User: The target is the NodB homology domain-containing protein from Paenibacillus beijingensis.

Target sequence: MKGEKVVALTFDDGPDGRYTPEILDILKRYKVKASFFVVGTQAKKFPDVLKRIADEGHLIGNHTYHHIDLAKASKAKILQEIAYNDILIQRAVGFTPTFVRPPYGALSSEVRAELKSSGRELALWNVDTRDWAGTSVTVMRNNVNCKVKPGSVILMHSFGSGKIRHTVELLPLLIQDLRKQGYTFVTYDQLP

Starting minibinder sequence: MTFDEIVMELVLLLLKGEINVLEFSEHMEEVGITKEEQKRIIRKKGKDPDEVFERFEEIKKELQ

Here is the predicted structure of the unmutated complex.
Amino acid sequence: MKGEKVVALTFDDGPDGRYTPEILDILKRYKVKASFFVVGTQAKKFPDVLKRIADEGHLIGNHTYHHIDLAKASKAKILQEIAYNDILIQRAVGFTPTFVRPPYGALSSEVRAELKSSGRELALWNVDTRDWAGTSVTVMRNNVNCKVKPGSVILMHSFGSGKIRHTVELLPLLIQDLRKQGYTFVTYDQLP
Amino acid sequence: MTFDEIVMELVLLLLKGEINVLEFSEHMEEVGITKEEQKRIIRKKGKDPDEVFERFEEIKKELQ
């Protein structure tokens, strides 16, 4: 339902060996389910963390194998980047994801056609925290609180430079802010 | 798409010459899909795995 006060927390680029587990610990403490769009090269390195994401009830989406700009890629490259990551994810968790999030949000008519023809669904966002840029916790809170509305999809990252420490610091505060406003947290597939 | 369908889609792209056989071999190894598993899937999808793998070797020779 479009007016329902739900929000989806989403995390791109993981899993890793440090920030992803810290994020998962926080999500478990606050009893929140979220969505993780994983890169194949990272999933290969940290299959146990990927399995933990699934075991703890979060949605896993496909963020391509090498984190490429799909809008600049050939049809064959688009298919390979999605397919090999799906295979890797399936080997780790026992299922293939339905959702694909293109790196950079980069789209073309070919990307859209390929996702549709393979029964895969596009997953974008409408609130960008800019955690990747080293944005301070105070600024990130203000940005989310100003922009959030029922059904919002909030973009964060679970792997990256040491700047992802700010994401870990933000997360408990953001959950509390949104709950105070009456939001409940859902995985991406539960959005109206 | 099922897992078998995803693997078979990649096999068919290789047979059409649309993806590189050396990259295919590398990625299958990286994601842990053995030749025996590939052959099982090819057979389940109604193709002769020996003929398909002979074609893979022909394609590989053409690149070398």

All structures and binding outcomes here come from computational predictions, not measurements.

Should V7S/V31F go into the affinity-maturation round?

Model: No; it is predicted to undermine binding severely. Binder Val7 originally touches target Ile87, and binder Val31 touches target Ile87 and Leu88. The variant cannot be placed reliably on the target. Lost hydrophobic contact or crowding could be responsible, but the mutations' effects cannot be separated.

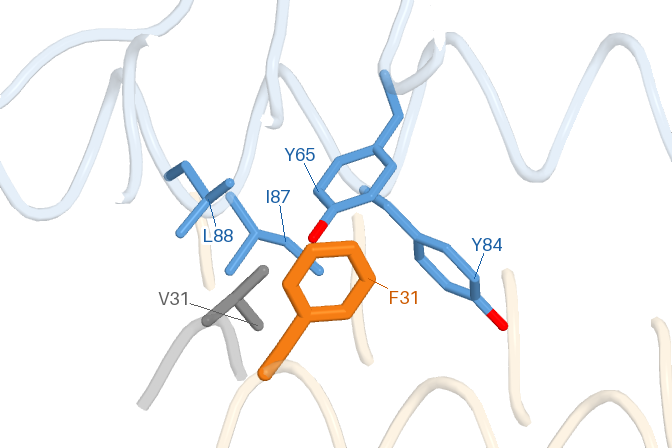
V31F near target Tyr65, Tyr84, Ile87 and Leu88, with the old side chain gray, the new one orange and target residues blue. Each close-up shows one of several predicted models, with close polar atoms joined by dashes; the description keeps to bonds found in a majority of the models.

User: Would you expect I33V to help this binder engage the target?

Model: Yes, it should help. In the loop after the binder's second helix, Ile33 touches target Ile87 and Arg91, while Val33 keeps only Ile87. A smaller side chain may fit more easily, though the contacts show no obvious gain. I33V is carried forward.

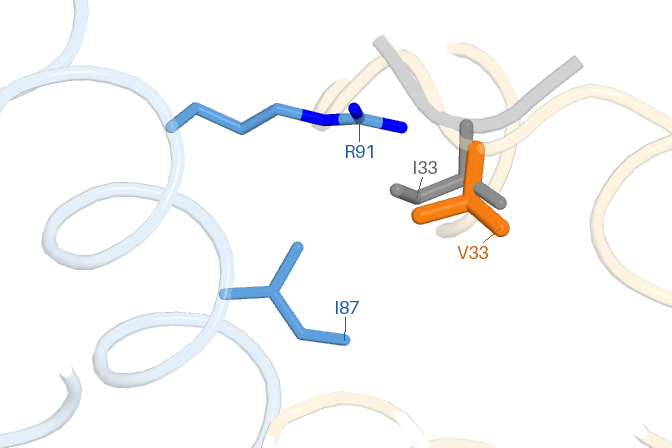
I33V beside target Ile87 and Arg91.

User: Would adding L14I make a stronger or a weaker candidate?

Model: Stronger, the prediction suggests, so it stays. Neither residue at this first-helix position steadily touches the target, so the effect is probably indirect. In the second helix, binder Glu23 gains a hydrogen bond to target Gln80, and binder Phe24 and His27 to target Tyr84, while binder Glu30 loses its bond to target Tyr65.

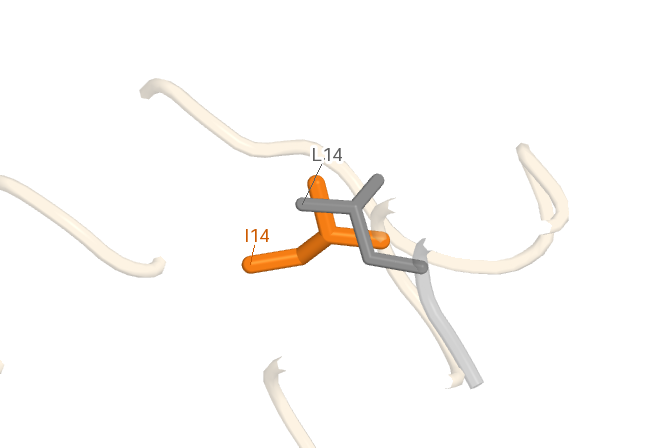
L14I, with no target residue close enough to be drawn.

User: Is F3L harmful or helpful to the complex?

Model: Very harmful in the model. Binder Phe3, early in the first helix, spans target Ile87, Gln90 and Arg91; leucine reaches only Ile87. The hydrogen bonds from binder Phe24 and His27 to target Tyr84 also vanish. The broad ring may anchor the binder's orientation.

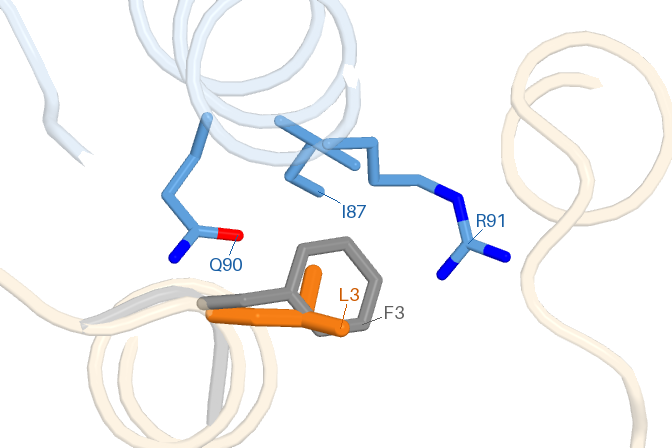
F3L near target Ile87, Gln90 and Arg91, with the old binder laid onto the new pose.

User: Is L10Y better, worse, or the same as the best design so far?

Model: Predicted to be far worse. Midway along the first helix, binder Leu10 rests against target Ala83 and Tyr84. With tyrosine, no dependable binding arrangement emerges, perhaps because the ring is too large to fit between the helices.

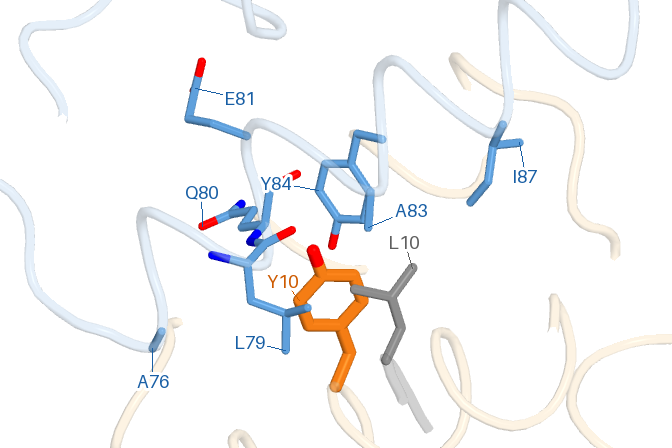
L10Y near target Gln80, Ala83 and Tyr84.

User: Should H27V go into the affinity-maturation round?

Model: No; it is expected to weaken binding. From the second helix, binder His27 contacts target Tyr65, Tyr84 and Leu88 and hydrogen-bonds to the Tyr84 backbone. Valine retains only the Tyr84 contact and is probably too short to cover this patch.

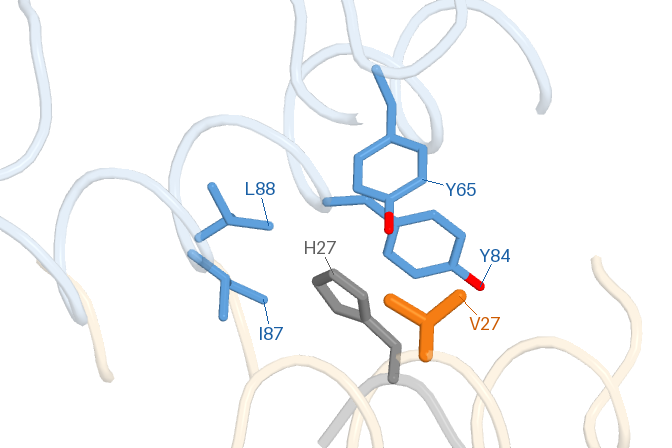
H27V beside target Tyr65, Tyr84, Ile87 and Leu88.

User: Would you expect H27F to help the binder engage the target?

Model: Yes, it should help. Binder Phe27 gives up histidine's hydrogen bond but keeps target Tyr65 and Tyr84, and touches target Ile87 instead of Leu88. A nonpolar ring plausibly suits these aromatic and aliphatic neighbours better. H27F joins the best design so far.

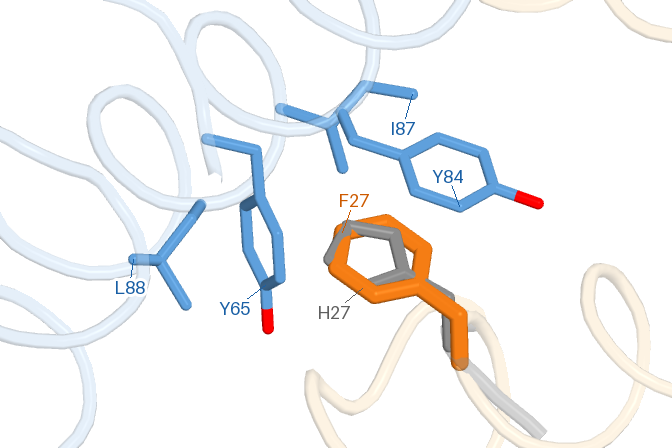
H27F beside target Tyr65, Tyr84, Ile87 and Leu88.

User: Would the I19H/G32Y variant be a stronger or a weaker candidate?

Model: Much weaker, by prediction. Both are binder loop positions. Ile19 touches target Gln80, whereas His19 hydrogen-bonds to target Gln80 and Tyr84; Tyr32 preserves glycine's backbone bond to target Arg91. Binder Phe24 loses its bond to target Tyr84, but the contacts hardly explain so large a drop. Replacing glycine might strain the loop, though neither mutation is isolated.

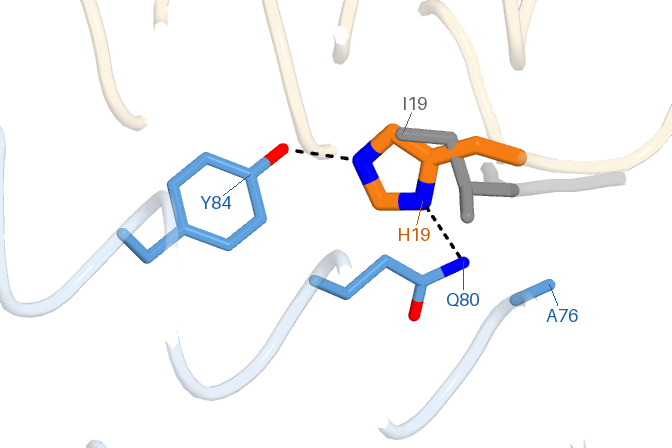
I19H near target Ala76, Gln80 and Tyr84.

User: Is E30F harmful or helpful to the complex?

Model: Neither; it is modelled as roughly neutral and is not kept. Binder Glu30, in the second helix, now forms a salt bridge with target Lys44. Phenylalanine still lies against that lysine, suggesting the charge pair is dispensable.

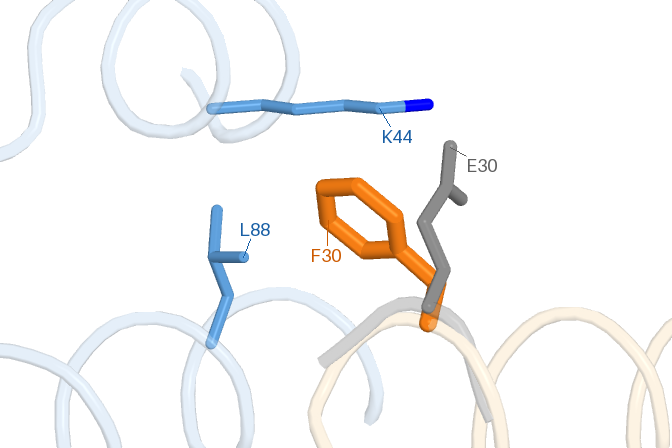
E30F near target Lys44 and Leu88.

User: Is E30W better, worse, or the same as the best design so far?

Model: About the same in the prediction, so binder Glu30 remains. Tryptophan gives up the salt bridge, still touches target Lys44 and also reaches target Leu88. The position seems to have room for bulk without rewarding it.

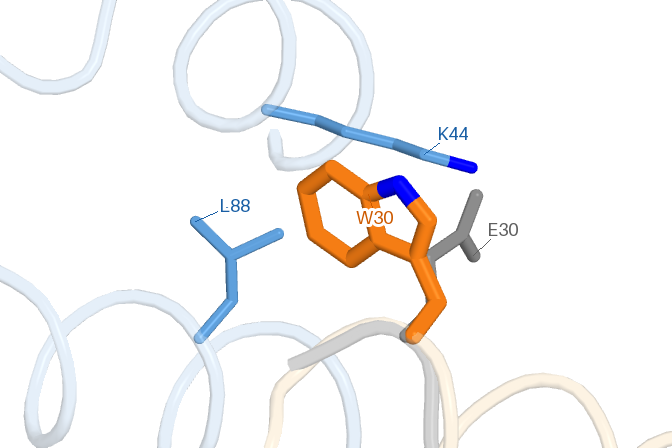
E30W near target Lys44 and Leu88.

User: Should F3R/F27W go into the affinity-maturation round?

Model: No; predicted binding falls sharply. Binder Arg3 keeps target Ile87 and Gln90 but loses Arg91, whose like charge may repel it. Binder Trp27 keeps target Tyr65 and Tyr84 but trades Ile87 for His66. Either mutation could be responsible.

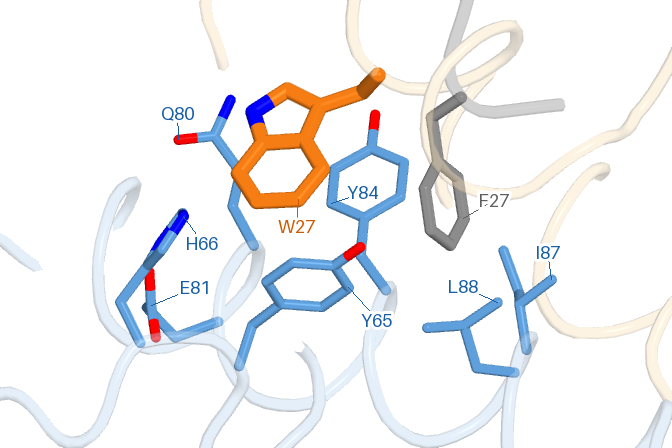
F27W near target Tyr65, His66, Tyr84 and Ile87.

User: Would you expect E37Q to help the binder engage the target?

Model: No, predicted engagement is essentially unaffected, and the mutation is left out. Binder Glu37, in the third helix, forms a salt bridge with target Arg91, which neutral glutamine only grazes. A new backbone hydrogen bond from binder Val31 to that arginine may compensate.

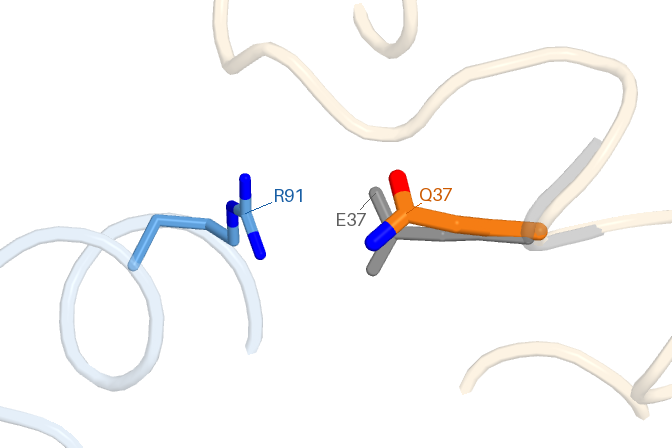
E37Q beside target Arg91.

User: Would the L10W variant be a stronger or a weaker candidate?

Model: Far weaker, the model indicates. Binder Leu10 fits against target Ala83 and Tyr84, but tryptophan, like tyrosine, leaves the complex without a trustworthy arrangement. Both results suggest too little space for a large ring.

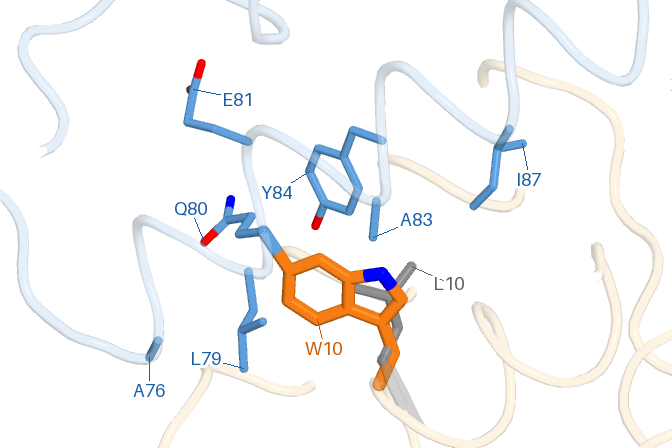
L10W near target Gln80, Ala83 and Tyr84.

User: Is I6N/E23D harmful or helpful to the complex?

Model: Helpful, as computed, and both are carried forward. In the first helix, binder Ile6 touches target Ala83, Asp86, Ile87 and Thr96; asparagine gives up Thr96 but hydrogen-bonds to target Asp86 and Arg120. Binder Glu23 only brushes target Gln80 and Tyr84, while the shorter aspartate hydrogen-bonds to both. Each appears to match polar partners well, but neither can be credited alone.

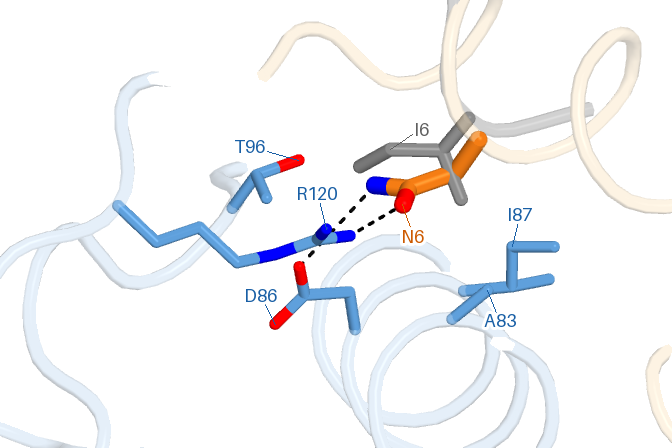
I6N among target Ala83, Asp86, Ile87, Thr96 and Arg120.

User: Is E30D better, worse, or the same as the best design so far?

Model: Predicted to be about the same, so it is not adopted. Aspartate preserves binder Glu30's salt bridge with target Lys44 despite being shorter. This position again looks tolerant.

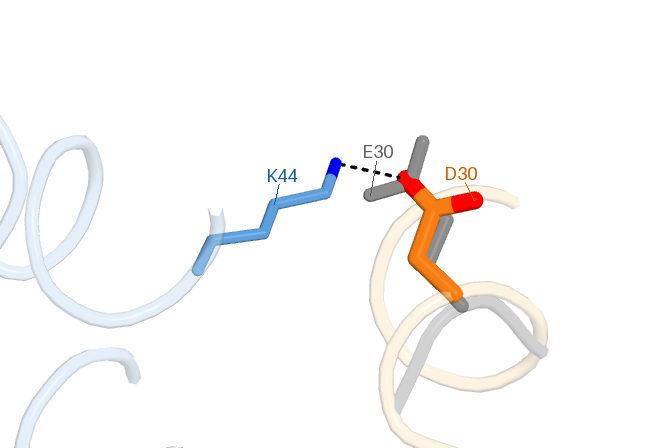
E30D beside target Lys44.

User: Should M28Y go into the affinity-maturation round?

Model: No; it is expected to undermine binding badly. In the second helix, binder Met28 scarcely reaches target Ile87. Tyrosine makes fuller contact, while binder Val33 loses the contact it now has with target Arg91. That hardly explains the size of the drop; the ring may disturb the binder's own packing.

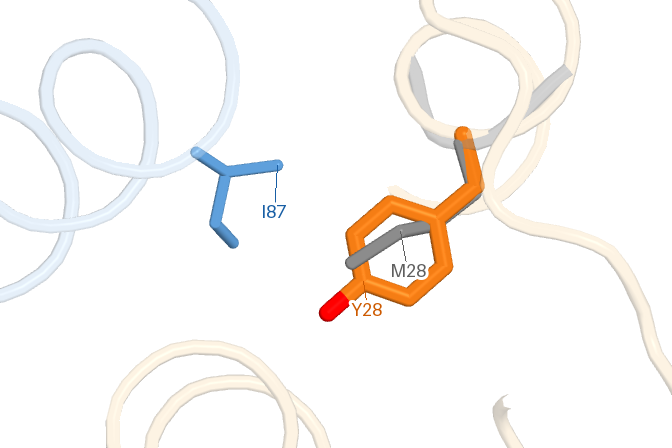
M28Y beside target Ile87.

User: Would you expect N6Q to help the binder engage the target?

Model: No, it should hinder engagement. Binder Gln6 keeps asparagine's hydrogen bonds to target Asp86 and Arg120 but loses touch with target Ala83, and binder Met1 loses target Arg120. The longer side chain probably fits less snugly.

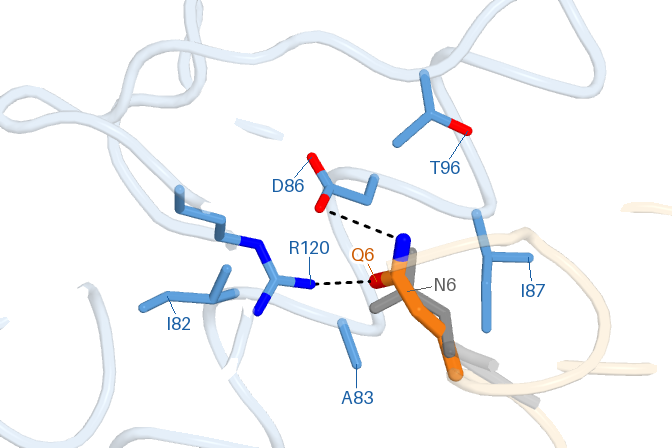
N6Q near target Ala83, Asp86, Ile87 and Arg120.

User: Would the V11I/F27H variant be a stronger or a weaker candidate?

Model: Weaker, according to the prediction. Binder position 11 makes no steady target contact with either residue. Binder His27 regains its bond to the target Tyr84 backbone and swaps target Ile87 for Leu88, while binder Asp23 loses its bonds to target Gln80 and Tyr84. This agrees with the earlier preference for phenylalanine, though V11I may contribute.

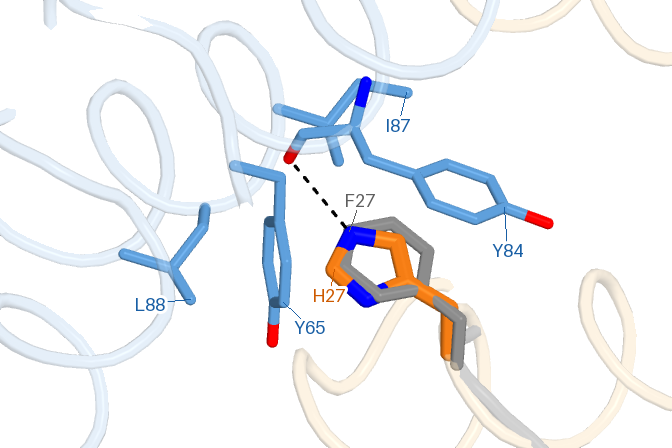
F27H beside target Tyr65, Tyr84, Ile87 and Leu88.

User: Which design is best overall, and what does this target want from a binder?

Model: The best carries I6N/L14I/E23D/H27F/I33V. It is predicted to bind far better than the starting design, with a confidently modelled interface.

Final sequence: MTFDENVMELVLLILKGEINVLDFSEFMEEVGVTKEEQKRIIRKKGKDPDEVFERFEEIKKELQ

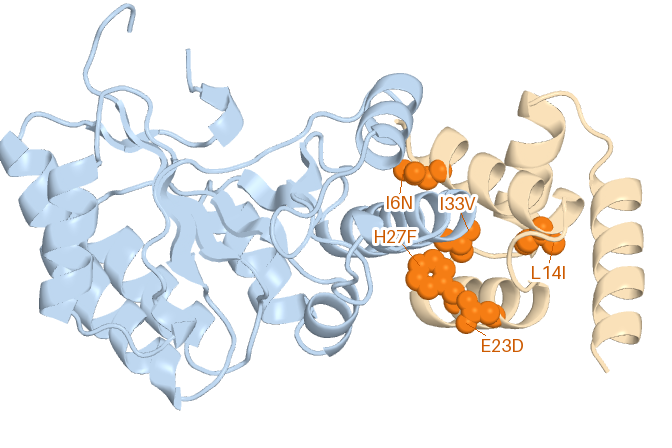
The final complex, with the target pale blue, the binder pale orange and side chains that differ from the start as orange spheres.

The predictions favor a hydrophobic centre fitted against the target helix bearing Ala83, Tyr84 and Ile87. On the binder, that means phenylalanine at 3 across target Ile87, Gln90 and Arg91, leucine at 10 against target Ala83 and Tyr84, and phenylalanine at 27 beside target Tyr65, Tyr84 and Ile87.

Around this centre they favor short polar side chains, introduced as a pair: binder Asn6 for target Asp86 and Arg120, and binder Asp23 for target Gln80 and Tyr84. Binder Ile14 and Val33 also help, probably through subtler changes in fit. The salt bridges from binder positions 30 and 37 appear individually optional.

The predictions argue against large rings at binder position 10, tyrosine at 28, leucine at 3, valine at 27 and glutamine at 6. They also disfavor V7S/V31F, I19H/G32Y, F3R/F27W and V11I/F27H as pairs. Side chains of the right size seem to matter more here than simply adding contacts.